The target is the cysteine-rich CPCC protein from Streptomycetaceae, or possibly one domain of it: MTVFHCTTCATALTNDLAELPRLPAFPEFDGRVQADGLRRAPSTVPAGYFAVQPEPWGAPFAPTDDCVAAYPGGPCMTDPDGDGFLVSAGPRDTVVIHPDDAPELRPDPDYRDAGCCGLRGTEGMNRFCPGCGAEVGTQVSECYTPYELHLDPGRVRRTA

We start from this 63-residue minibinder: GRKKLENVKKLIKVNVEDPDLGLAQAAFRARKYVEENMLEGFSEEEIEEVYEALDEAVAEALQ

The two are predicted to dock like this:
């Protein structure tokens, strides 16, 4: 079992987690409101587990001429500053968990990522260490995105 | 402009045809992303073309 800690202050950030060998397939989601009243997909990673996303994920985004998914499971996104599209130039090997497994993380007080139904996850890290306030990850929860929490591998440290 | 509309149509097709998602999920995502992010500044005629492109992409994916 693994717990992730803030690299800045060593605060435990997550419940005890078991590692999955790869990310699960994205759960089916038809756009209907869930039992909690929110329009969002089921979490990609089940509670009690984590997986590593080997591909670049999250901010920053770089321009591209190719219309491709901006990150795994995400939409193709247009570049507001140009005539092309965007692709993640964010970190590889992000730690992906069910957001409920890090219940004490603090939200971005400015809510920069707020979208129609949830958090867009495109404006940089939006989850903060409860011990020291350092950025530790990005939650995405829009109705057109997967539902995931990505911990930045340079901001968290695992323990056995 | 015309480039923006062409890019939206291309984006729709790519999002609907996402190999990692089931068709219903991919179509829902494409529609919601476009509605939330891409319709500003389009004429009513251009918006009709966008919705036609959404319907066409789903119809092609069902073949």
């Amino acid at each position: 079992m693994t717990v992730f800690h803030c690299t800045t202050c060593a605060t435990a950030l997550t419940n005890d987690l078991a590692e999955l060998p790869r990310l699960p397939a994205f759960p089916e989601f038809d756009g209907r409101v869930q039992a909690d009243g929110l329009r969002r997909a089921p979490s990609t990673v089940p509670a009690g587990y984590f997986a590593v996303q080997p591909e670049p994920w999250g901010a920053p985004f770089a321009p591209t001429d190719d219309c491709v998914a901006a990150y795994p499971g995400g939409p193709c996104m247009t570049d507001p500053d140009g005539d092309g599209f965007l692709v993640s130039a964010g970190p590889r090997d992000t730690v992906v968990i069910h957001p409920d497994d890090a219940p004490e993380l603090r939200p971005d007080p400015d809510y920069r990522d707020a979208g129609c139904c949830g958090l867009r996850g495109t404006e940089g890290m939006n989850r903060f260490c409860p011990g020291c306030g350092a950025e530790v990850g990005t939650q995405v929860s829009e109705c057109y995105t997967p539902y995931e929490l990505h911990l930045d591998p340079g901001r968290v440290r695992r323990t056995a | 402009g015309r480039k923006k509309l062409e890019n939206v149509k291309k984006l729709i097709k790519v999002n609907v045809e996402d190999p990692d998602l089931g068709l219903a999920q991919a179509a829902f995502r494409a529609r919601k992303y476009v509605e939330e992010n891409m319709l500003e500044g389009f004429s009513e005629e251009e918006i009709e073309e966008v919705y036609e492109a959404l319907d066409e992409a789903v119809a092609e994916a069902l073949q």

The site is made almost entirely of target loops, and the binder meets it with two helices. Helix 1 lies against the target's C67, P75, C76, M77, D83 and F85. Helix 2 covers the target's F29, C143 and Y144 and also reaches the stretch from G73 to T78. Between the helices, a binder loop touches the target's F26.

Every structure here is a model, and every effect on binding comes from a computed score of the interface, with no experiment behind it. We compare each design with the reference, the best design so far, which at first is the starting sequence.

## Design 1: positions 28 and 29

We begin in helix 2, with F to Q at position 28 and R to I at position 29. The design is a poorer predicted binder. In the reference, F28 rests against the target's G31 and C143, while R29 touches the target's P75 and Y144 and hydrogen-bonds to the backbone of G73 and G74. The new sequence cannot be placed reliably on the target. Losing the aromatic ring, the hydrogen-bond donor or both could be responsible.

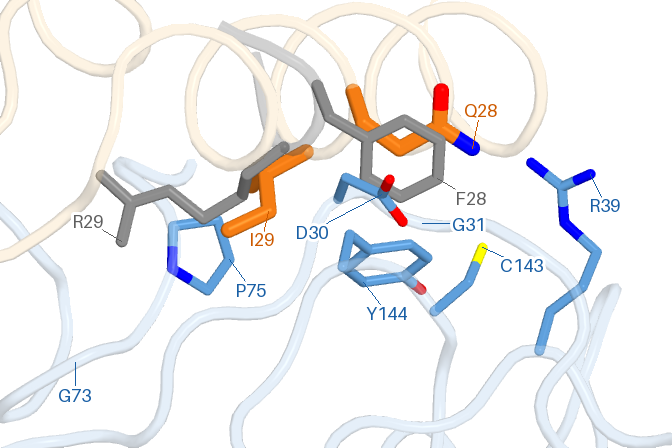
F to Q at position 28 and R to I at position 29, with old side chains in gray, new ones in orange, and target residues including G31, G73, C143 and Y144 in blue. These views use one predicted model apiece and draw its polar contacts as dashes; only those that persist from model to model count as bonds in the text.

## Design 2: position 11

Next comes L to M at position 11, in helix 1. It is predicted to be harmless but brings no clear gain, so the reference stands. Leucine touches the target's C76 and M77, whereas methionine keeps only C76. Elsewhere, the binder's N37 gains a hydrogen bond to the target's Y144. A flexible hydrophobic side chain of similar size seems acceptable here.

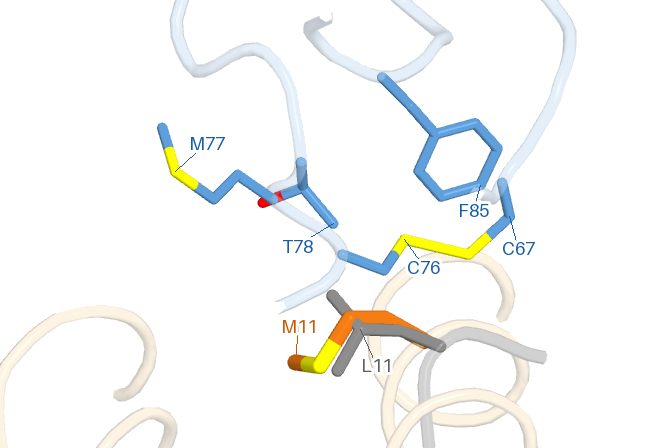
L to M at position 11, with the target's C76, M77 and T78.

## Design 3: position 15

With N to R at position 15, the design is predicted to bind more weakly. The asparagine, on helix 1, sits against the target's P75 and C76 and hydrogen-bonds to the C76 backbone. With arginine, the model finds no dependable arrangement of the complex. A short amide probably suits this close approach to the backbone better than a long, charged side chain.

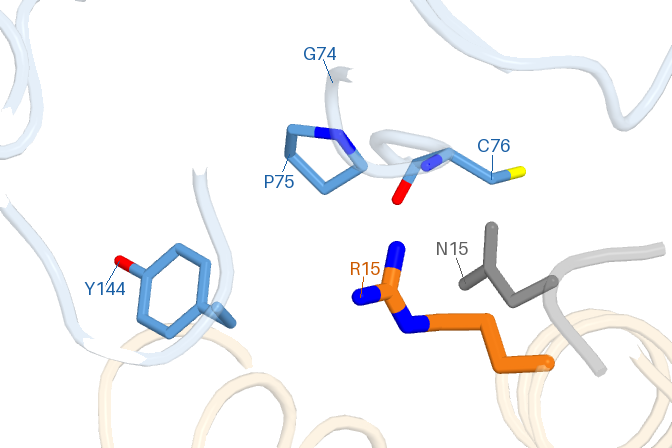
N to R at position 15, with the target's G74, P75 and C76.

## Design 4: position 11

L to F at position 11 is inferior by the score. Where leucine fits against the target's C76 and M77, phenylalanine leaves the binder's placement uncertain. Since methionine is tolerated, the likely difficulty is the bulk and rigidity of the ring.

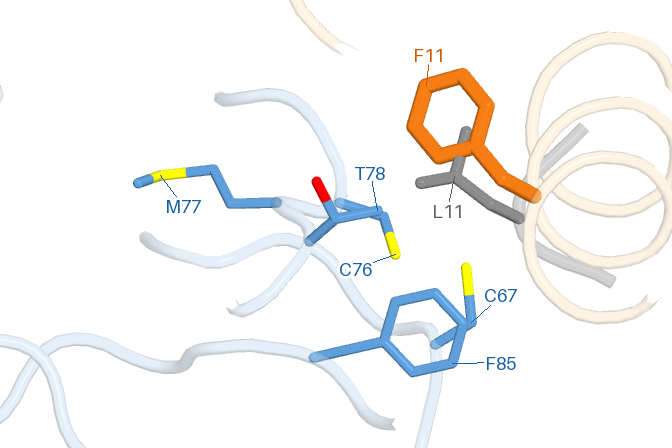
L to F at position 11, with the target's C67, C76, M77 and F85.

## Design 5: position 18

In the binder's loop, D to R at position 18 is predicted to stabilize the complex. Aspartate only grazes the target's G74, but arginine hydrogen-bonds to the backbone of G73, plausibly because it has both the length and the donor groups to reach a carbonyl. Meanwhile the binder's R29 gives up its own bond to G73, and its N37 gains one to the target's Y144. This design becomes the reference.

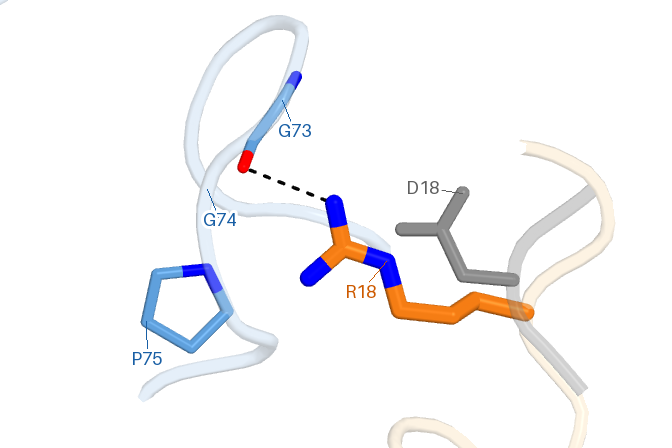
D to R at position 18, with the target's G73, G74 and P75.

## Design 6: positions 25 and 29

Back in helix 2, we have Q to K at position 25 and R to T at position 29. Together they are predicted to be harmful. In the reference, Q25 lies against the target's F29 and R29 against its Y144; the new design yields no trustworthy complex. Threonine may be too short to cover Y144, or lysine may be a poor match for its surroundings. We cannot separate the two, and keep neither.

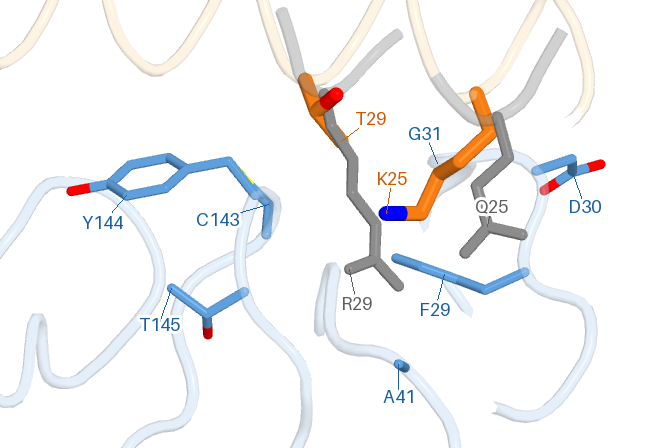
Q to K at position 25 and R to T at position 29, with the target's F29, C143 and Y144.

## Design 7: position 11

L to M at position 11 returns, now with R18 in place. The design is predicted to bind more tightly and becomes the reference. Methionine keeps the contact with the target's C76 and trades M77 for T78, which it does not engage in design 2. That contact may account for the difference, and it suggests that a replacement's value depends on the rest of the binder.

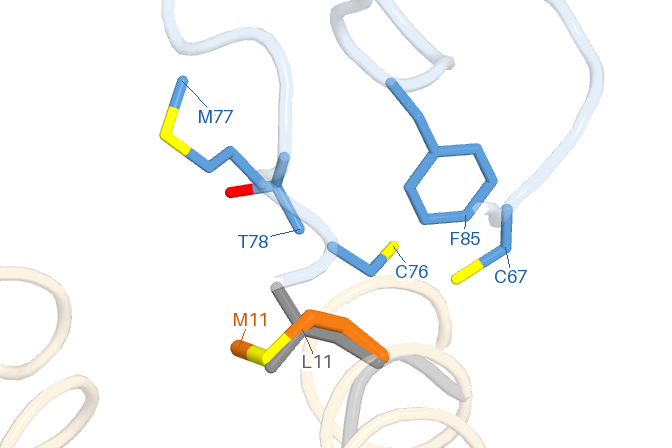
L to M at position 11, alongside the target's C76, M77, T78 and F85.

## Design 8: positions 11 and 18

M to L at position 11, combined with R to N at position 18, gives a much poorer predicted binder. Leucine goes back from the target's T78 to M77, and asparagine merely brushes G74, without the bond to G73. The binder's R29 takes up that bond and touches the target's T145, and its Q25 bonds to the target's P27 backbone. These gains apparently fail to compensate, though this pair alone cannot tell us which replacement costs more.

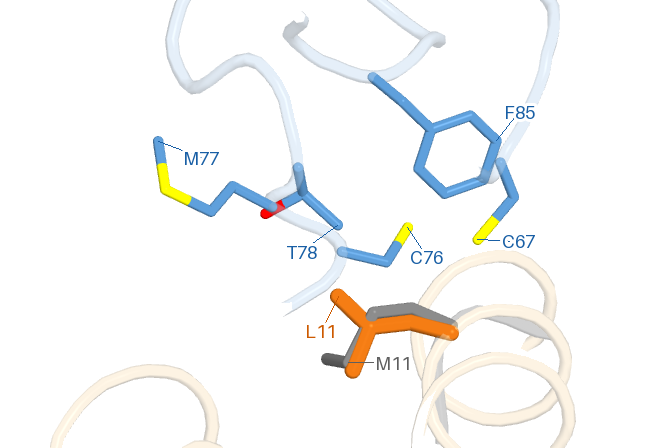
M to L at position 11, with the target's C76, M77 and T78.

## Design 9: position 20

D to E at position 20, in the loop, is predicted to destabilize the complex greatly. Aspartate rests against the target's F26, while glutamate holds no lasting contact. The charge is unchanged, so geometry is the likelier cause. Aspartate may also help shape the binder's loop, as it often does in turns.

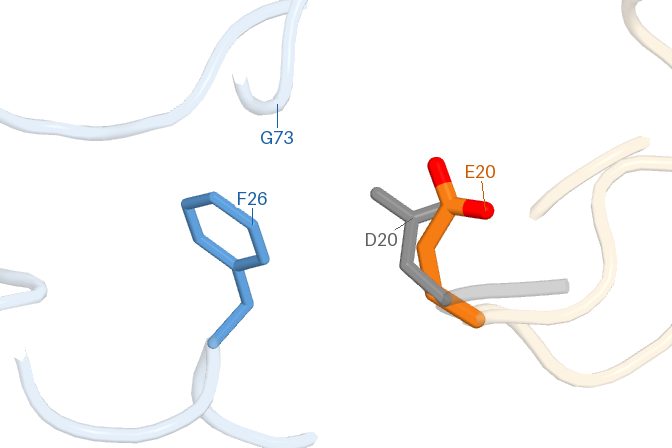
D to E at position 20, with the target's F26 and G73.

## Design 10: position 18

Here R to N at position 18 comes alone, and the design is far inferior by the score. The hydrogen bond from this position to the target's G73 disappears. The binder's R29 again bonds to G73 and touches T145, without rescuing the result. So this replacement is enough for a large predicted loss even with M11 present, probably because asparagine is too short.

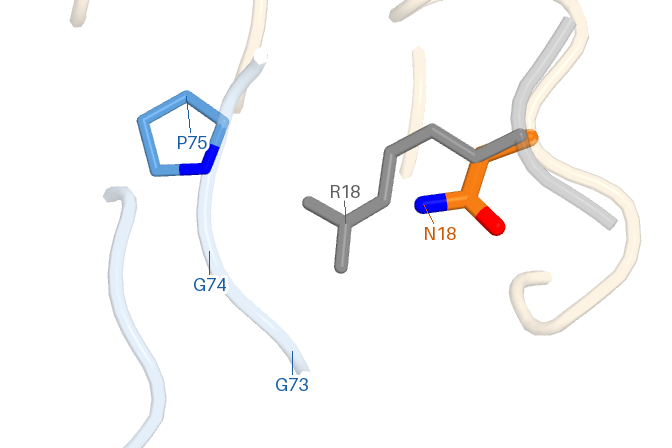
R to N at position 18, with the target's G73, G74 and P75.

## Design 11: position 20

With D to A at position 20, the design is predicted to bind much more weakly. Alanine loses the contact with the target's F26 and finds no other. A longer acid and a small neutral residue both fare badly, which points to a need for aspartate's particular combination of length and polarity.

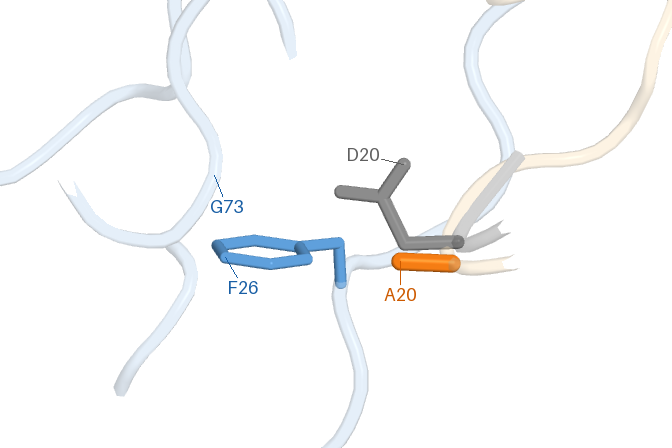
D to A at position 20, with the target's F26 and G73.

## Design 12: position 18

R to T at position 18 is predicted to be very harmful. Threonine loses the bond to the target's G73 and makes no consistent contact. New hydrogen bonds, from the binder's Q25 and R29 to the target backbone at F29 and Y144 respectively, do not make up for it. Aspartate, asparagine and threonine are all much shorter than arginine, which supports reach as the explanation.

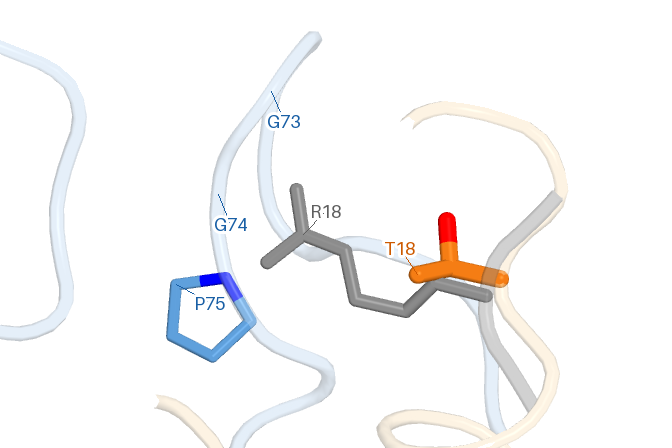
R to T at position 18, with the target's G73, G74 and P75.

## Design 13: position 33

In helix 2, Y to W at position 33 makes a poorer predicted binder. Both rings touch the target's P75, M77 and Y144, and the binder's K4 even gains hydrogen bonds to the target backbone at D79 and G82. The contacts do not explain this result. Perhaps the larger ring fits the same surface less comfortably.

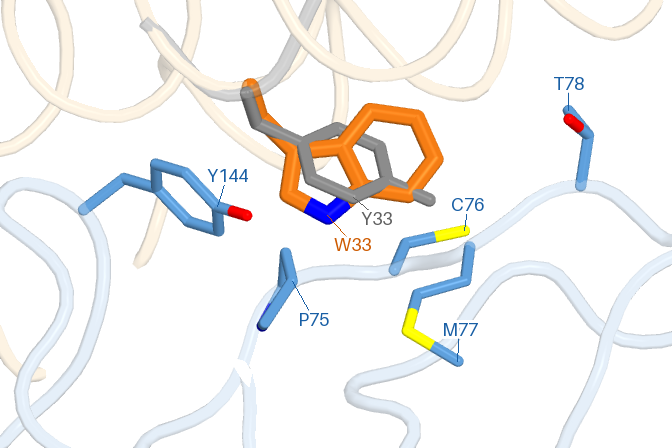
Y to W at position 33, with the target's P75, M77 and Y144.

## Design 14: positions 8 and 33

V to E at position 8 and Y to F at position 33 are together predicted to destabilize the complex severely. In the reference, V8 on helix 1 just skims the target's T78, and Y33 sits against the target's P75, M77 and Y144. The new design has no well-defined position on the target. The added charge, the missing hydroxyl or both may be to blame.

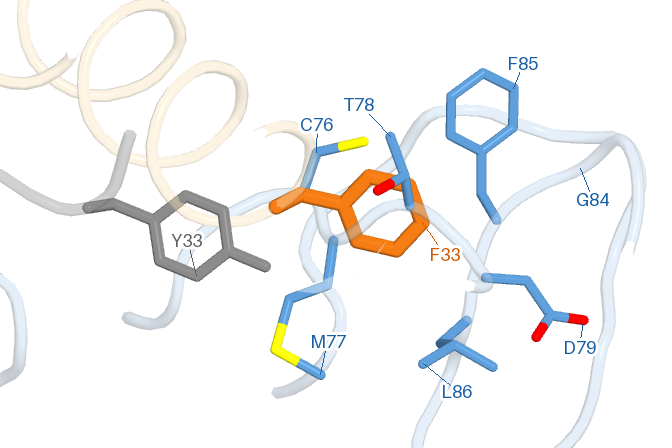
Y to F at position 33, with the variant laid onto the earlier design's pose and target residues including M77, T78 and F85.

## Design 15: positions 3 and 33

Now take K to H at position 3 with Y to D at position 33. By the score, this design is far inferior. Histidine, on helix 1, keeps the contact with the target's D83 and adds a hydrogen bond to its backbone. Aspartate keeps the target's Y144 but loses P75 and M77, and the binder's M38 comes away from the target's T78. Putting a small acid beside a hydrophobic surface is the likelier cause, although it is not tested alone.

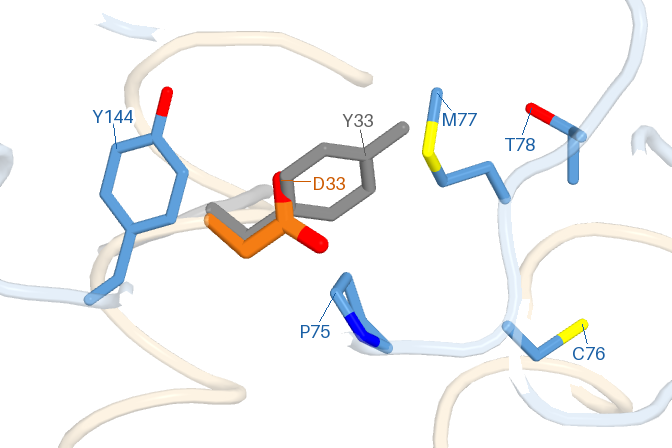
Y to D at position 33, with the target's P75, M77 and Y144.

## Design 16: positions 17 and 25

E to H at position 17 and Q to E at position 25 make a better predicted binder, and both enter the reference. Position 17, at the end of helix 1, has no persistent target contact before or after. E25 stays against the target's F29 and adds a salt bridge to its R39, while the binder's F28 and M38 loosen from the target's G31 and T78. The salt bridge is the natural explanation, but an indirect contribution from H17 remains possible.

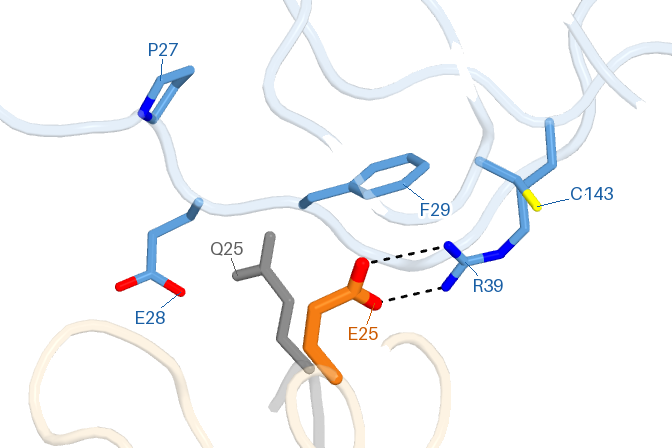
Q to E at position 25, with the target's F29 and R39.

## Design 17: position 38

M to I at position 38, in helix 2, is predicted to be helpful and is carried forward. Both side chains make only glancing contact with the target's T78, so the contacts offer no explanation. Isoleucine might improve packing within the binder itself.

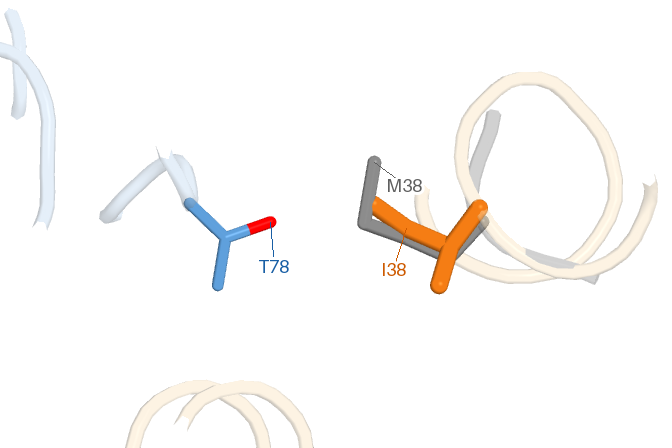
M to I at position 38, with the target's T78.

## What this target wants

Design 17 is the best overall, and is predicted to bind far more tightly than the starting design. It carries M11, H17, R18, E25 and I38, and reads: GRKKLENVKKMIKVNVHRPDLGLAEAAFRARKYVEENILEGFSEEEIEEVYEALDEAVAEALQ

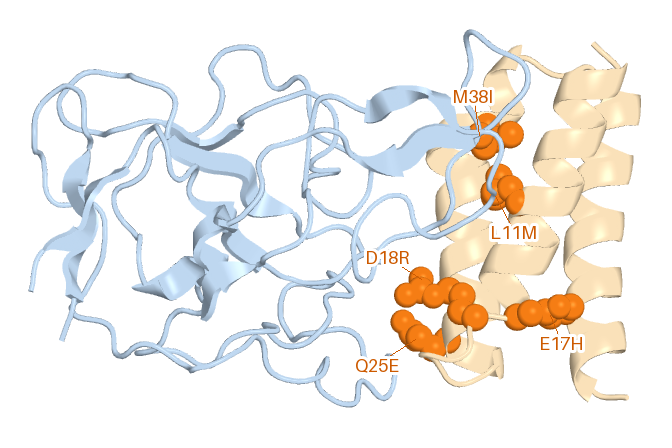
The whole final complex, with the target in pale blue, the binder in pale orange, and side chains that differ from the start as orange spheres.

The predictions favor a binder that hydrogen-bonds to the backbone of the target's loops while covering the hydrophobic side chains among them. On helix 1, that means short amides at positions 7 and 15, bonding to the target's D83 and C76, and a flexible methionine at position 11 against the target's C76 and T78. The binder's K10 and V14 cover the target's C67, though they, like N7, are never varied.

In the loop, the predictions favor arginine at position 18, reaching the target's G73, and aspartate at position 20. D20 has no steady target contact in the final model, so its role may be partly structural.

On helix 2, they favor an acid at position 25, facing the target's R39, and large side chains at positions 28, 29, 32 and 33 around the target's C143 and Y144. Tyrosine is preferred at position 33, where it also spans the target's P75 and M77. Farther along, the binder's E36 and N37 add hydrogen bonds to the target's C116, R120 and Y144, and isoleucine is preferred to methionine at position 38.

The predictions argue against phenylalanine at position 11, arginine at 15, short side chains at 18, glutamate or alanine at 20, and tryptophan at 33. Designs that replace F28 or R29, or put phenylalanine or aspartate at position 33, are also poorer predicted binders, but that evidence comes only from paired replacements.